The target, the anti-sigma F factor antagonist from Bacillota: MWLEKKGEALIVRLEGELDHHYASKIKDGIDGAIMVGDVRKIIFDFSRVVFMDSSGIGTIIGRYKLMQAVGGSVCAFGMSKRLNKIIAMSGILKIITIYKTEQEATGGCG

The starting binder, a nanobody of 114 residues: QVQLVESGGGLVQAEGSLRLSCLVSGDIPFDGIIGWYRQAPGKQREFVARITSSGRTDYADSVRGRFTISKDNSKKTLYLQMGSLQPEDTAVYYCRLLYDGDYWGQGTQVTVSS

Computed backbone of the complex, before any changes:
């Protein structure tokens, strides 16, 4: 996992399988960045993600709720066909937009 | 359904100490950012201290080194240990939870006499 701040956007670059352990690290990293300040947008990079379980899904939804509470926004980009099925069944598409590219996400998020 | 109840406020002499508690009740995980804010008479409500679910802390400059925030996840209770209290710390202290909403307690009065 990499965190990259571009202005008020926090790009969360993910890879592999978002299990309970990885979900914990994602939550800690994001919450730490929000505490430092200036985070208005969270943009998840799913381009190297191959799977997520209920812990991974719950962390995405939980960070959306947290950003909503502070008036910010959450988006994502780079979804594979396999991940698309998981995300569609999770209800994540009802709350965040998933773009094809990072450029589209940075331009459209928010 | 989610309620935050502060306690531990009162009157204390300058340089004294107090420990505030905030009990979080309801069917909600202790999974967000929880903290303390205060409002002195005639002033806007201001940030005091906050702690994440993983235990990262942040403090306002005016209280750094004098106040310590902590929590007990099993009791769903947030604490603020206030040391070296000064009259300018006099305020109503509020507990705030940010998770799936923005929740506030009703506050507890802290009065520091000179």
């Amino acid at each position: 996992m990499w965190l990259e701040k571009k202005g008020e956007a926090l790009i969360v670059r993910l890879e592999g399988e978002l299990d309970h352990h990885y979900a914990s690290k994602i939550k800690d990293g994001i919450d730490g960045a929000i505490m430092v300040g200036d985070v208005r947008k969270i943009i998840f990079d799913f381009s190297r993600v191959v799977f997520m379980d209920s812990s991974g899904i719950g962390t995405i939804i939980g960070r959306y709720k947290l950003m909503q509470a502070v008036g910010g926004s959450v988006c994502a980009f780079g979804m594979s066909k396999r991940l698309n099925k998981i995300i569609a069944m999770s209800g994540i598409l009802k709350i965040i937009t998933i773009y094809k590219t990072e450029q589209e996400a940075t331009g459209g998020c928010g | 359904q989610v309620q935050l109840v502060e306690s531990g406020g009162g009157l204390v002499q300058a340089e004294g100490s107090l420990r505030l508690s905030c009990l979080v009740s309801g069917d909600i995980p202790f999974d967000g950012i929880i903290g303390w804010y205060r409002q002195a008479p005639g002033k806007q409500r201001e940030f005091v201290a906050r702690i994440t679910s993983s235990g990262r802390t942040d403090y306002a400059d005016s209280v750094r080194g004098r106040f310590t925030i902590s929590k007990d996840n099993s009791k769903k209770t947030l604490y603020l240990q206030m040391g070296s209290l000064q009259p300018e710390d006099t305020a109503v202290y509020y507990c705030r939870l940010l998770y799936d909403g923005d929740y506030w307690g009703q506050g507890t009065q802290v009065t520091v006499s000179s």

The site lay on a helical face of the target. It combined charged residues (K27, D28 and D31) with a mostly nonpolar stretch (I34, M35, V36, L66, A69 and V70). Residues are numbered sequentially along each chain, with no antibody numbering scheme. Every structure and outcome described here was computed, and none was tested in an assay.

In the starting model, the binder's D31 in CDR1 formed salt bridges with target K27 and R63. In CDR2, R50 lay against target M35 and hydrogen-bonded to its backbone, T52 rested on target D31 and M35, and S54 and R56 met target D28 through a hydrogen bond and a salt bridge, respectively. In CDR3, Y99 shared a backbone hydrogen bond with target L66, and D100 touched target K65.

Each step was compared with the reference, the best design up to that point, which at first was the starting binder.

## Step 1: Position 101

G to L at position 101, in CDR3, was predicted to make the nanobody bind worse. The glycine had only grazed target A69, and the variant could not be placed on the target with confidence. Leucine adds nonpolar surface but also restricts the backbone, and that faint original contact did not explain the loss. The change was dropped.

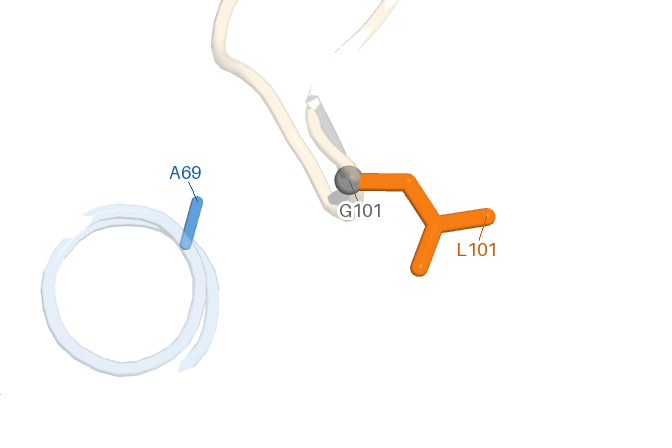
G to L at position 101 near target A69, with the variant overlaid on the earlier pose, the old side chain in gray, the new one in orange and the target in blue. Each close-up shows one of several predicted models, with close polar atoms joined by dashes; some don't hold up in repeat predictions, and the text doesn't count them.

## Step 2: Positions 52 and 53

Two CDR2 changes, T to M at position 52 and S to Y at position 53, were together expected to reduce affinity. T52 had rested on target D31 and M35, while S53 had brushed target K27 and D31. No reliable pose emerged for the variant. Both replacements were larger and may have crowded the loop against the helix, though either could have been responsible. Neither was kept.

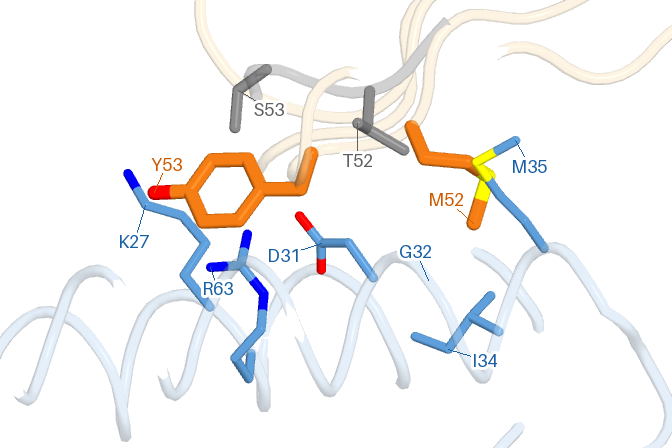
T to M at position 52 and S to Y at position 53, overlaid on the earlier pose near target K27, D31 and M35.

## Step 3: Positions 52 and 56

With T to V at position 52 and R to W at position 56, both in CDR2, the binder was predicted to bind worse. Valine keeps the shape of the threonine that lay on target D31 and M35, but lacks its hydroxyl. Tryptophan cannot reproduce the salt bridge from R56 to target D28. Losing that charge pair was a plausible cause, but the pose was uncertain and the two changes could not be separated. The reference stayed.

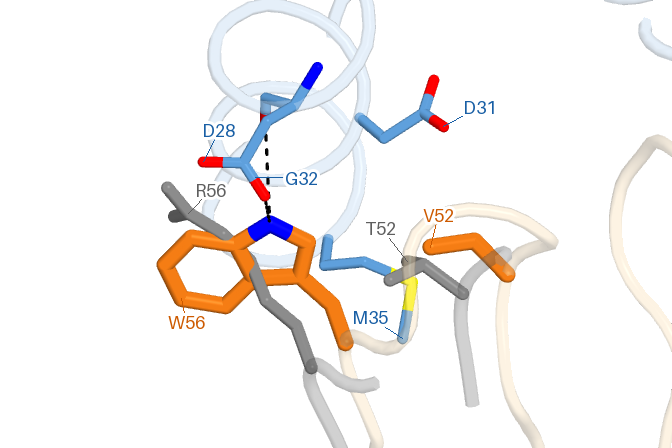
T to V at position 52 and R to W at position 56, with target D28, D31 and M35.

## Step 4: Positions 33 and 52

I to Y at position 33, in CDR1, came with T to L at position 52, and the pair was expected to reduce affinity. The binder's I33 had made slight contact with target I34, next to the patch under T52. The variant had no dependable placement. An aromatic ring may have been too bulky there, or leucine may have had the wrong shape for position 52. Both changes were discarded.

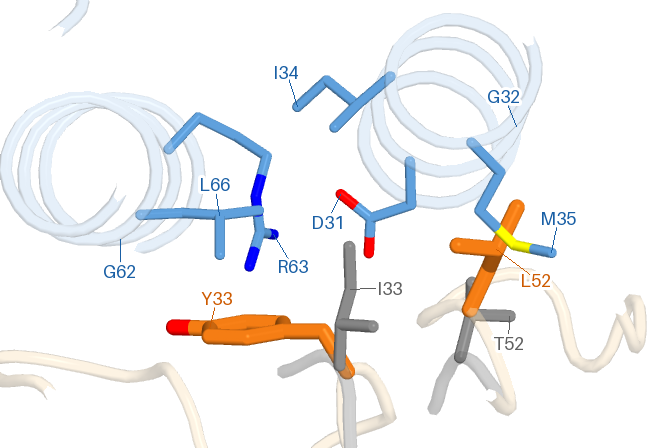
I to Y at position 33 and T to L at position 52, overlaid on the earlier pose near target D31, I34, M35 and L66.

## Step 5: Position 52

T to I at position 52, made alone, was expected to enhance affinity greatly. Isoleucine lay against target D31 and M35, as threonine had, and the binder's I33 now settled against target I34.

Like threonine, isoleucine branches at the beta carbon, but it is nonpolar and reaches one carbon farther. That combination probably filled the space better. Methionine and leucine lack the beta branch and valine lacks the reach, although each had been tried only alongside another change. This design became the reference.

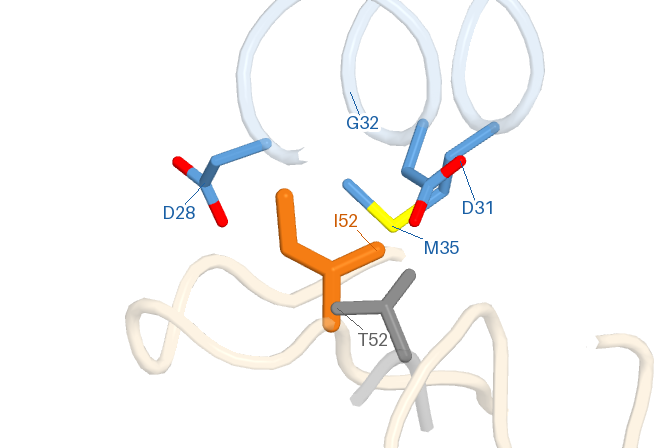
T to I at position 52, with target D28, D31, G32 and M35.

## Step 6: Positions 52 and 58

Combining I to V at position 52 with D to E at position 58, both in CDR2, gave a design predicted to bind far worse. Both I52 and D58 had leaned on target M35, and the variant's pose was unreliable. Valine removed a carbon from one contact, while glutamate pushed a negative charge farther out at the other. The result fitted a need for isoleucine's length, without excluding a cost from glutamate. The reference kept I52 and D58.

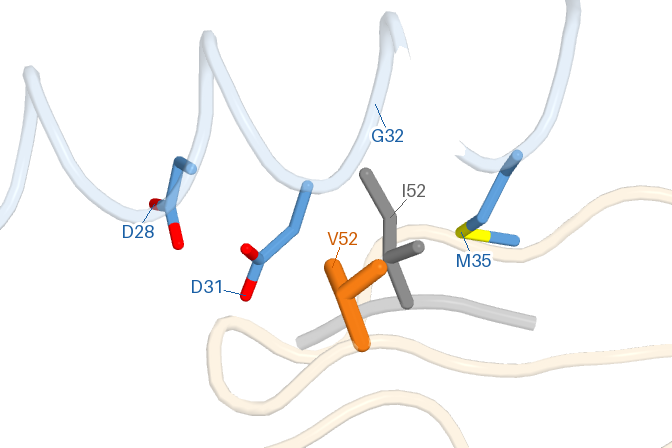
I to V at position 52, with target D28, D31, G32 and M35.

## Step 7: Positions 32 and 99

G to Y at position 32, in CDR1, and Y to W at position 99, in CDR3, were expected to reduce affinity sharply. The binder's G32 had sat at the edge of target D31, and in this reference the backbone of Y99 hydrogen-bonded to target R63. The variant could not be positioned reliably. Both changes added bulk close to the target, so crowding was a reasonable inference. Neither was carried forward.

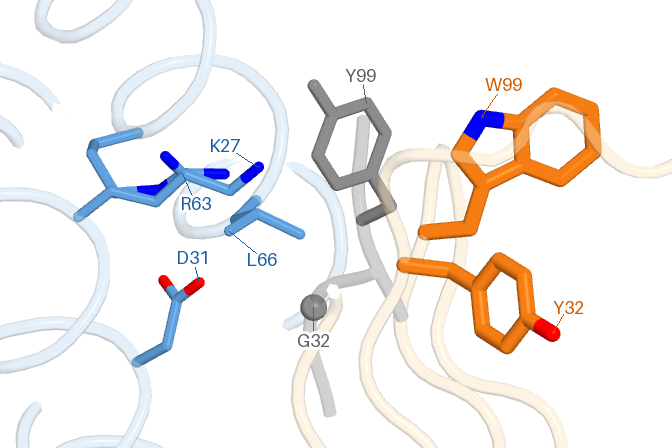
G to Y at position 32 and Y to W at position 99, with target K27, D31, R63 and L66.

## Step 8: Positions 54 and 102

The nanobody was predicted to bind much worse with S to R at position 54, in CDR2, and D to S at position 102, in CDR3. S54 had hydrogen-bonded to target D28 through both its backbone and its hydroxyl, whereas D102 had only skimmed target A69. No trustworthy pose was found. Arginine might seem a natural partner for aspartate, but its long side chain may not have fitted where serine made a short, close bond. The pair was dropped.

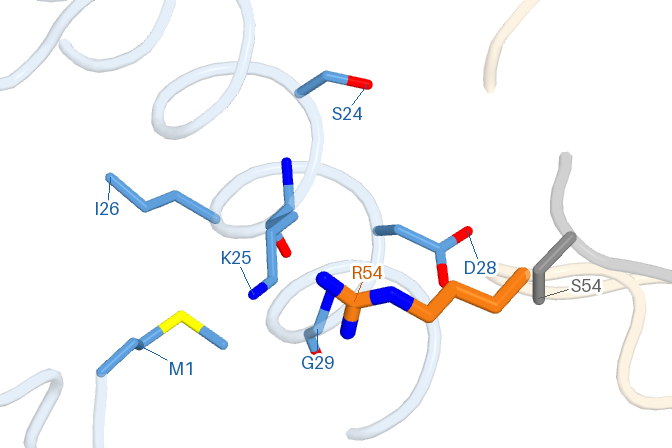
S to R at position 54, overlaid on the earlier pose near target S24, K25, D28 and G29.

## Step 9: Positions 54 and 98

S to R at position 54 returned, now with L to T at position 98 in CDR3, and a large reduction in affinity was expected. Besides replacing the serine that bonded to target D28, this put a shorter, polar residue where leucine had covered target L66 and V70. The pose was again uncertain. Two losses with R54 cast suspicion on it, but giving up the nonpolar contact could also have been costly. The reference was unchanged.

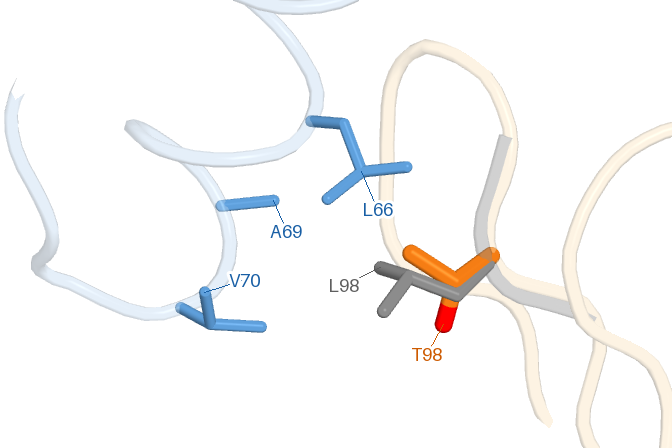
L to T at position 98, overlaid on the earlier pose beside target L66, A69 and V70.

## Step 10: Positions 34 and 99

I to F at position 34, in CDR1, together with Y to A at position 99, was predicted to make the nanobody bind better. Neither residue at position 34 had a steady contact with the target. A99 lacked the backbone hydrogen bond that Y99 had made to target R63, and only lightly touched target K65 and L66. Elsewhere, the binder's D31 no longer sat close to target D31, separating two negative charges.

The changes may have let the loops shift and ease that repulsion, but the contacts did not show which change mattered. Both entered the new reference.

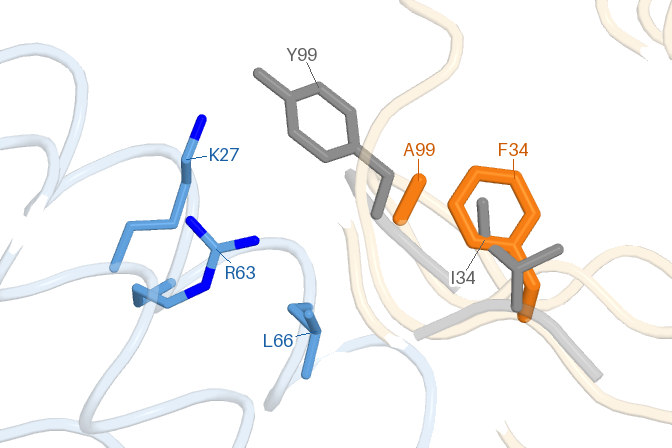
I to F at position 34 and Y to A at position 99, with target K27, R63 and L66.

## Step 11: Positions 33 and 50

I to L at position 33 and R to S at position 50 were jointly expected to enhance affinity. I33 had contacted target D31 and I34, whereas L33 lay against target D31, M35 and L66. S50 still touched target M35 but lost arginine's hydrogen bond to its backbone. The framework now joined in: Y37 hydrogen-bonded to that backbone, and F47 rested on target M35 and V36. Meanwhile, the binder's D31 lost its salt bridge with target K27, and I52 and D58 no longer packed against target M35.

Removing the long arginine probably made room for M35 to approach the framework, with leucine enclosing it from another side. The gain belonged to the pair, and this design became the reference.

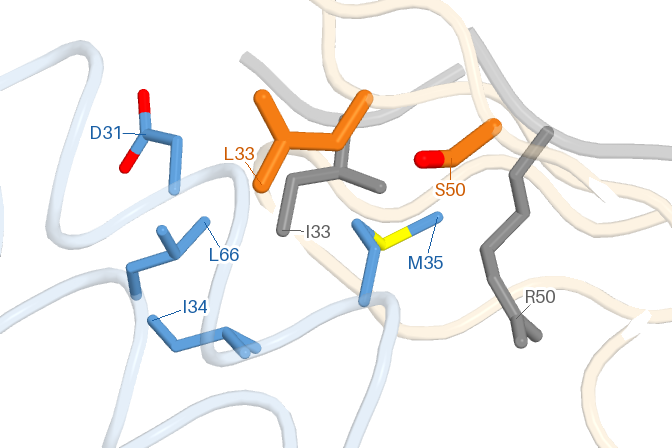
I to L at position 33 and R to S at position 50, with target D31, I34, M35 and L66.

## Step 12: Positions 53 and 99

S to E at position 53 and A to I at position 99 left predicted affinity about the same. Serine had only brushed target K27. Glutamate formed a salt bridge with it, but also came near the negative charge of target D31, so attraction and repulsion may have cancelled. Isoleucine at 99 remained as marginal to target L66 and A69 as alanine had been. Neither change was adopted.

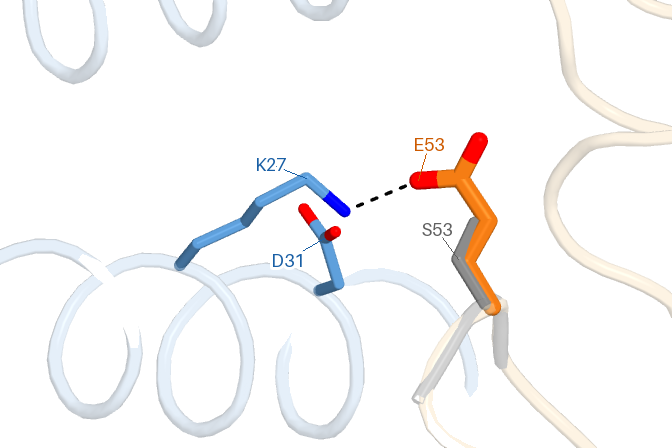
S to E at position 53, with target K27 and D31.

## Step 13: Positions 35 and 98

A design with G to D at position 35, in CDR1, and L to M at position 98 was predicted to bind far worse. The binder's G35 had lain just within reach of target M35, and L98 had nestled against target M35, L66 and V70. The variant had no convincing pose. Aspartate may have forced a charge into this nonpolar cluster, and flexible methionine may have fitted it less snugly than leucine. Both were rejected.

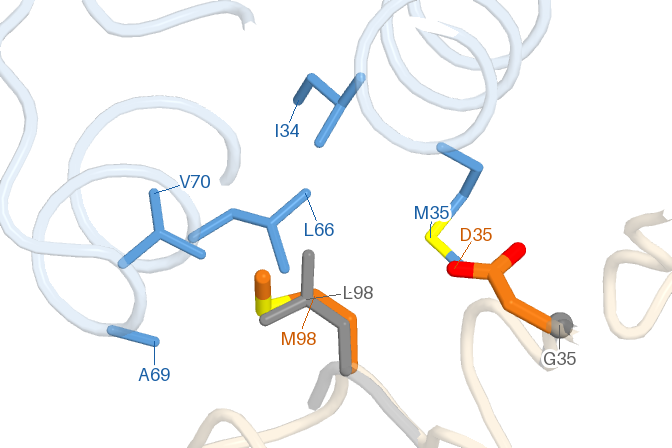
G to D at position 35 and L to M at position 98, overlaid on the earlier pose near target M35, L66 and V70.

## Step 14: Positions 33 and 54

L to V at position 33, paired with S to N at position 54, was expected to reduce affinity substantially. The shorter valine still touched target D31 and M35 but no longer reached target L66. Asparagine lost serine's hydrogen bond and only grazed target D28, a reminder that polar groups need the right geometry to pair. Either loss could have contributed, and the reference retained L33 and S54.

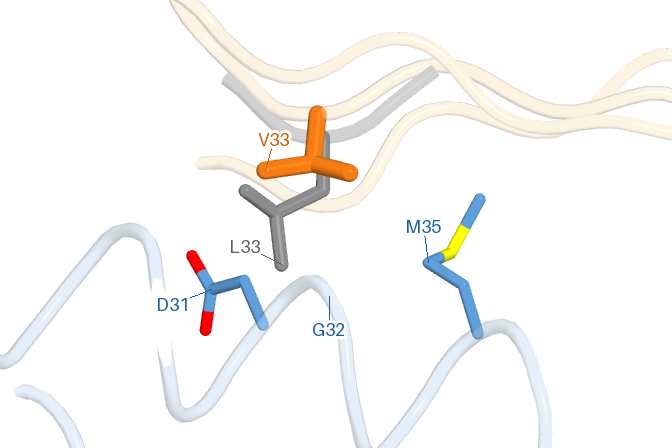
L to V at position 33 beside target D31, G32 and M35, with the old binder overlaid on the new pose.

## Step 15: Positions 33 and 34

Two CDR1 changes, L to I at position 33 and F to L at position 34, yielded a nanobody predicted to bind worse. Like valine, I33 kept contact with target D31 and M35 but missed target L66. Position 34 stayed at the fringe of target M35. The binder's L98 lost its packing against M35, while S53 gained a hydrogen bond to target K27.

The new polar bond apparently did not offset the looser nonpolar cluster. Leucine's branch, farther from the backbone, seemed to suit position 33, though a role for F34 remained possible. The pair was not kept.

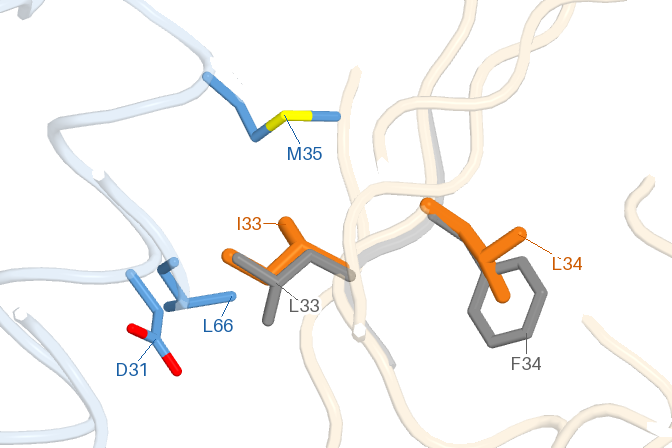
L to I at position 33 and F to L at position 34, with target D31, M35 and L66.

## Step 16: Position 101

G to L at position 101, now made on the current reference, was expected to leave affinity essentially unchanged. Leucine merely skirted target A69, as glycine did. The same change had been unfavorable in step 1, so its predicted effect depended on the rest of the binder. G101 was retained.

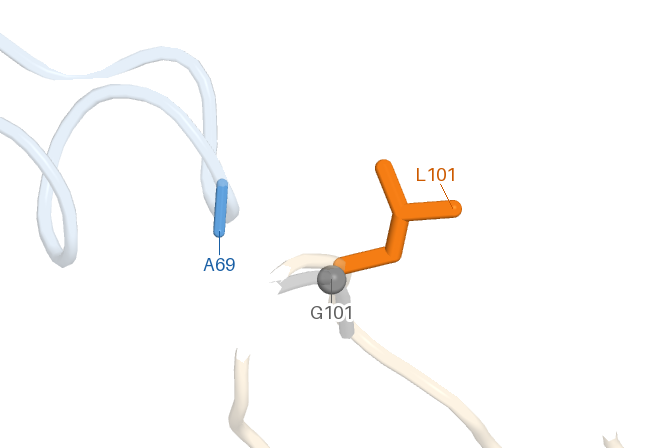
G to L at position 101, beside target A69.

## Step 17: Position 99

With A to S at position 99, the nanobody was predicted to bind about as well as before. Both residues made only glancing contact with target L66 and A69, and the added hydroxyl found no partner on the target. Together with step 12, this suggested a tolerant position at the rim of the interface. A99 stayed.

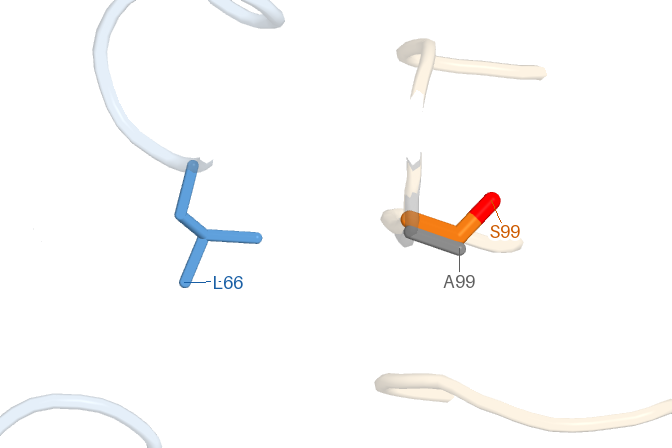
A to S at position 99, beside target L66.

## The final design

The best design overall was the reference from step 11: QVQLVESGGGLVQAEGSLRLSCLVSGDIPFDGLFGWYRQAPGKQREFVASIISSGRTDYADSVRGRFTISKDNSKKTLYLQMGSLQPEDTAVYYCRLLADGDYWGQGTQVTVSS

It carried L33, F34, S50, I52 and A99, had a confidently modelled interface, and was predicted to bind far better than the starting nanobody.

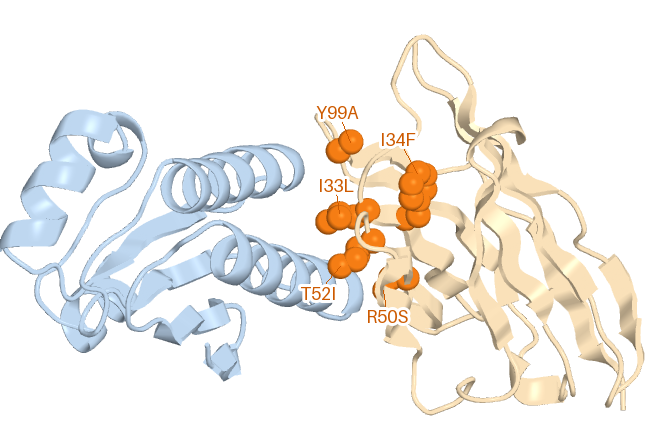
The whole final complex, with the target in pale blue, the binder in pale orange and the side chains that differ from the start as orange spheres.

## What the predictions favored

The predictions favored a nonpolar enclosure around target M35 that extended to V36, L66 and V70. Leucine at binder position 33 spanned target M35 and L66, and leucine at 98 covered those two and V70. A small serine at 50 accompanied a close approach by the framework, where F47 met target M35 and V36 and Y37 hydrogen-bonded to the M35 backbone. At the edges, the binder's D58 touched target V36 and its D102 touched target V70.

On the charged side, the models favored isoleucine at 52, which ended up against target D28 and D31, and a short hydrogen-bonding serine at 54 facing target D28. Isoleucine at 52 was the only gain traced to a single change. Position 99 accepted alanine, serine or isoleucine, and added bulk at 101 brought no benefit.

The choices to avoid, each inferred from paired changes, were large rings at binder positions 32 and 33, a charge at 35, longer side chains at 54, and replacements for L33, I52 or L98. An acidic residue aimed at target K27 risked repulsion from the neighboring target D31. Overall, close-fitting side chains did more for predicted affinity than added bulk or an extra salt bridge.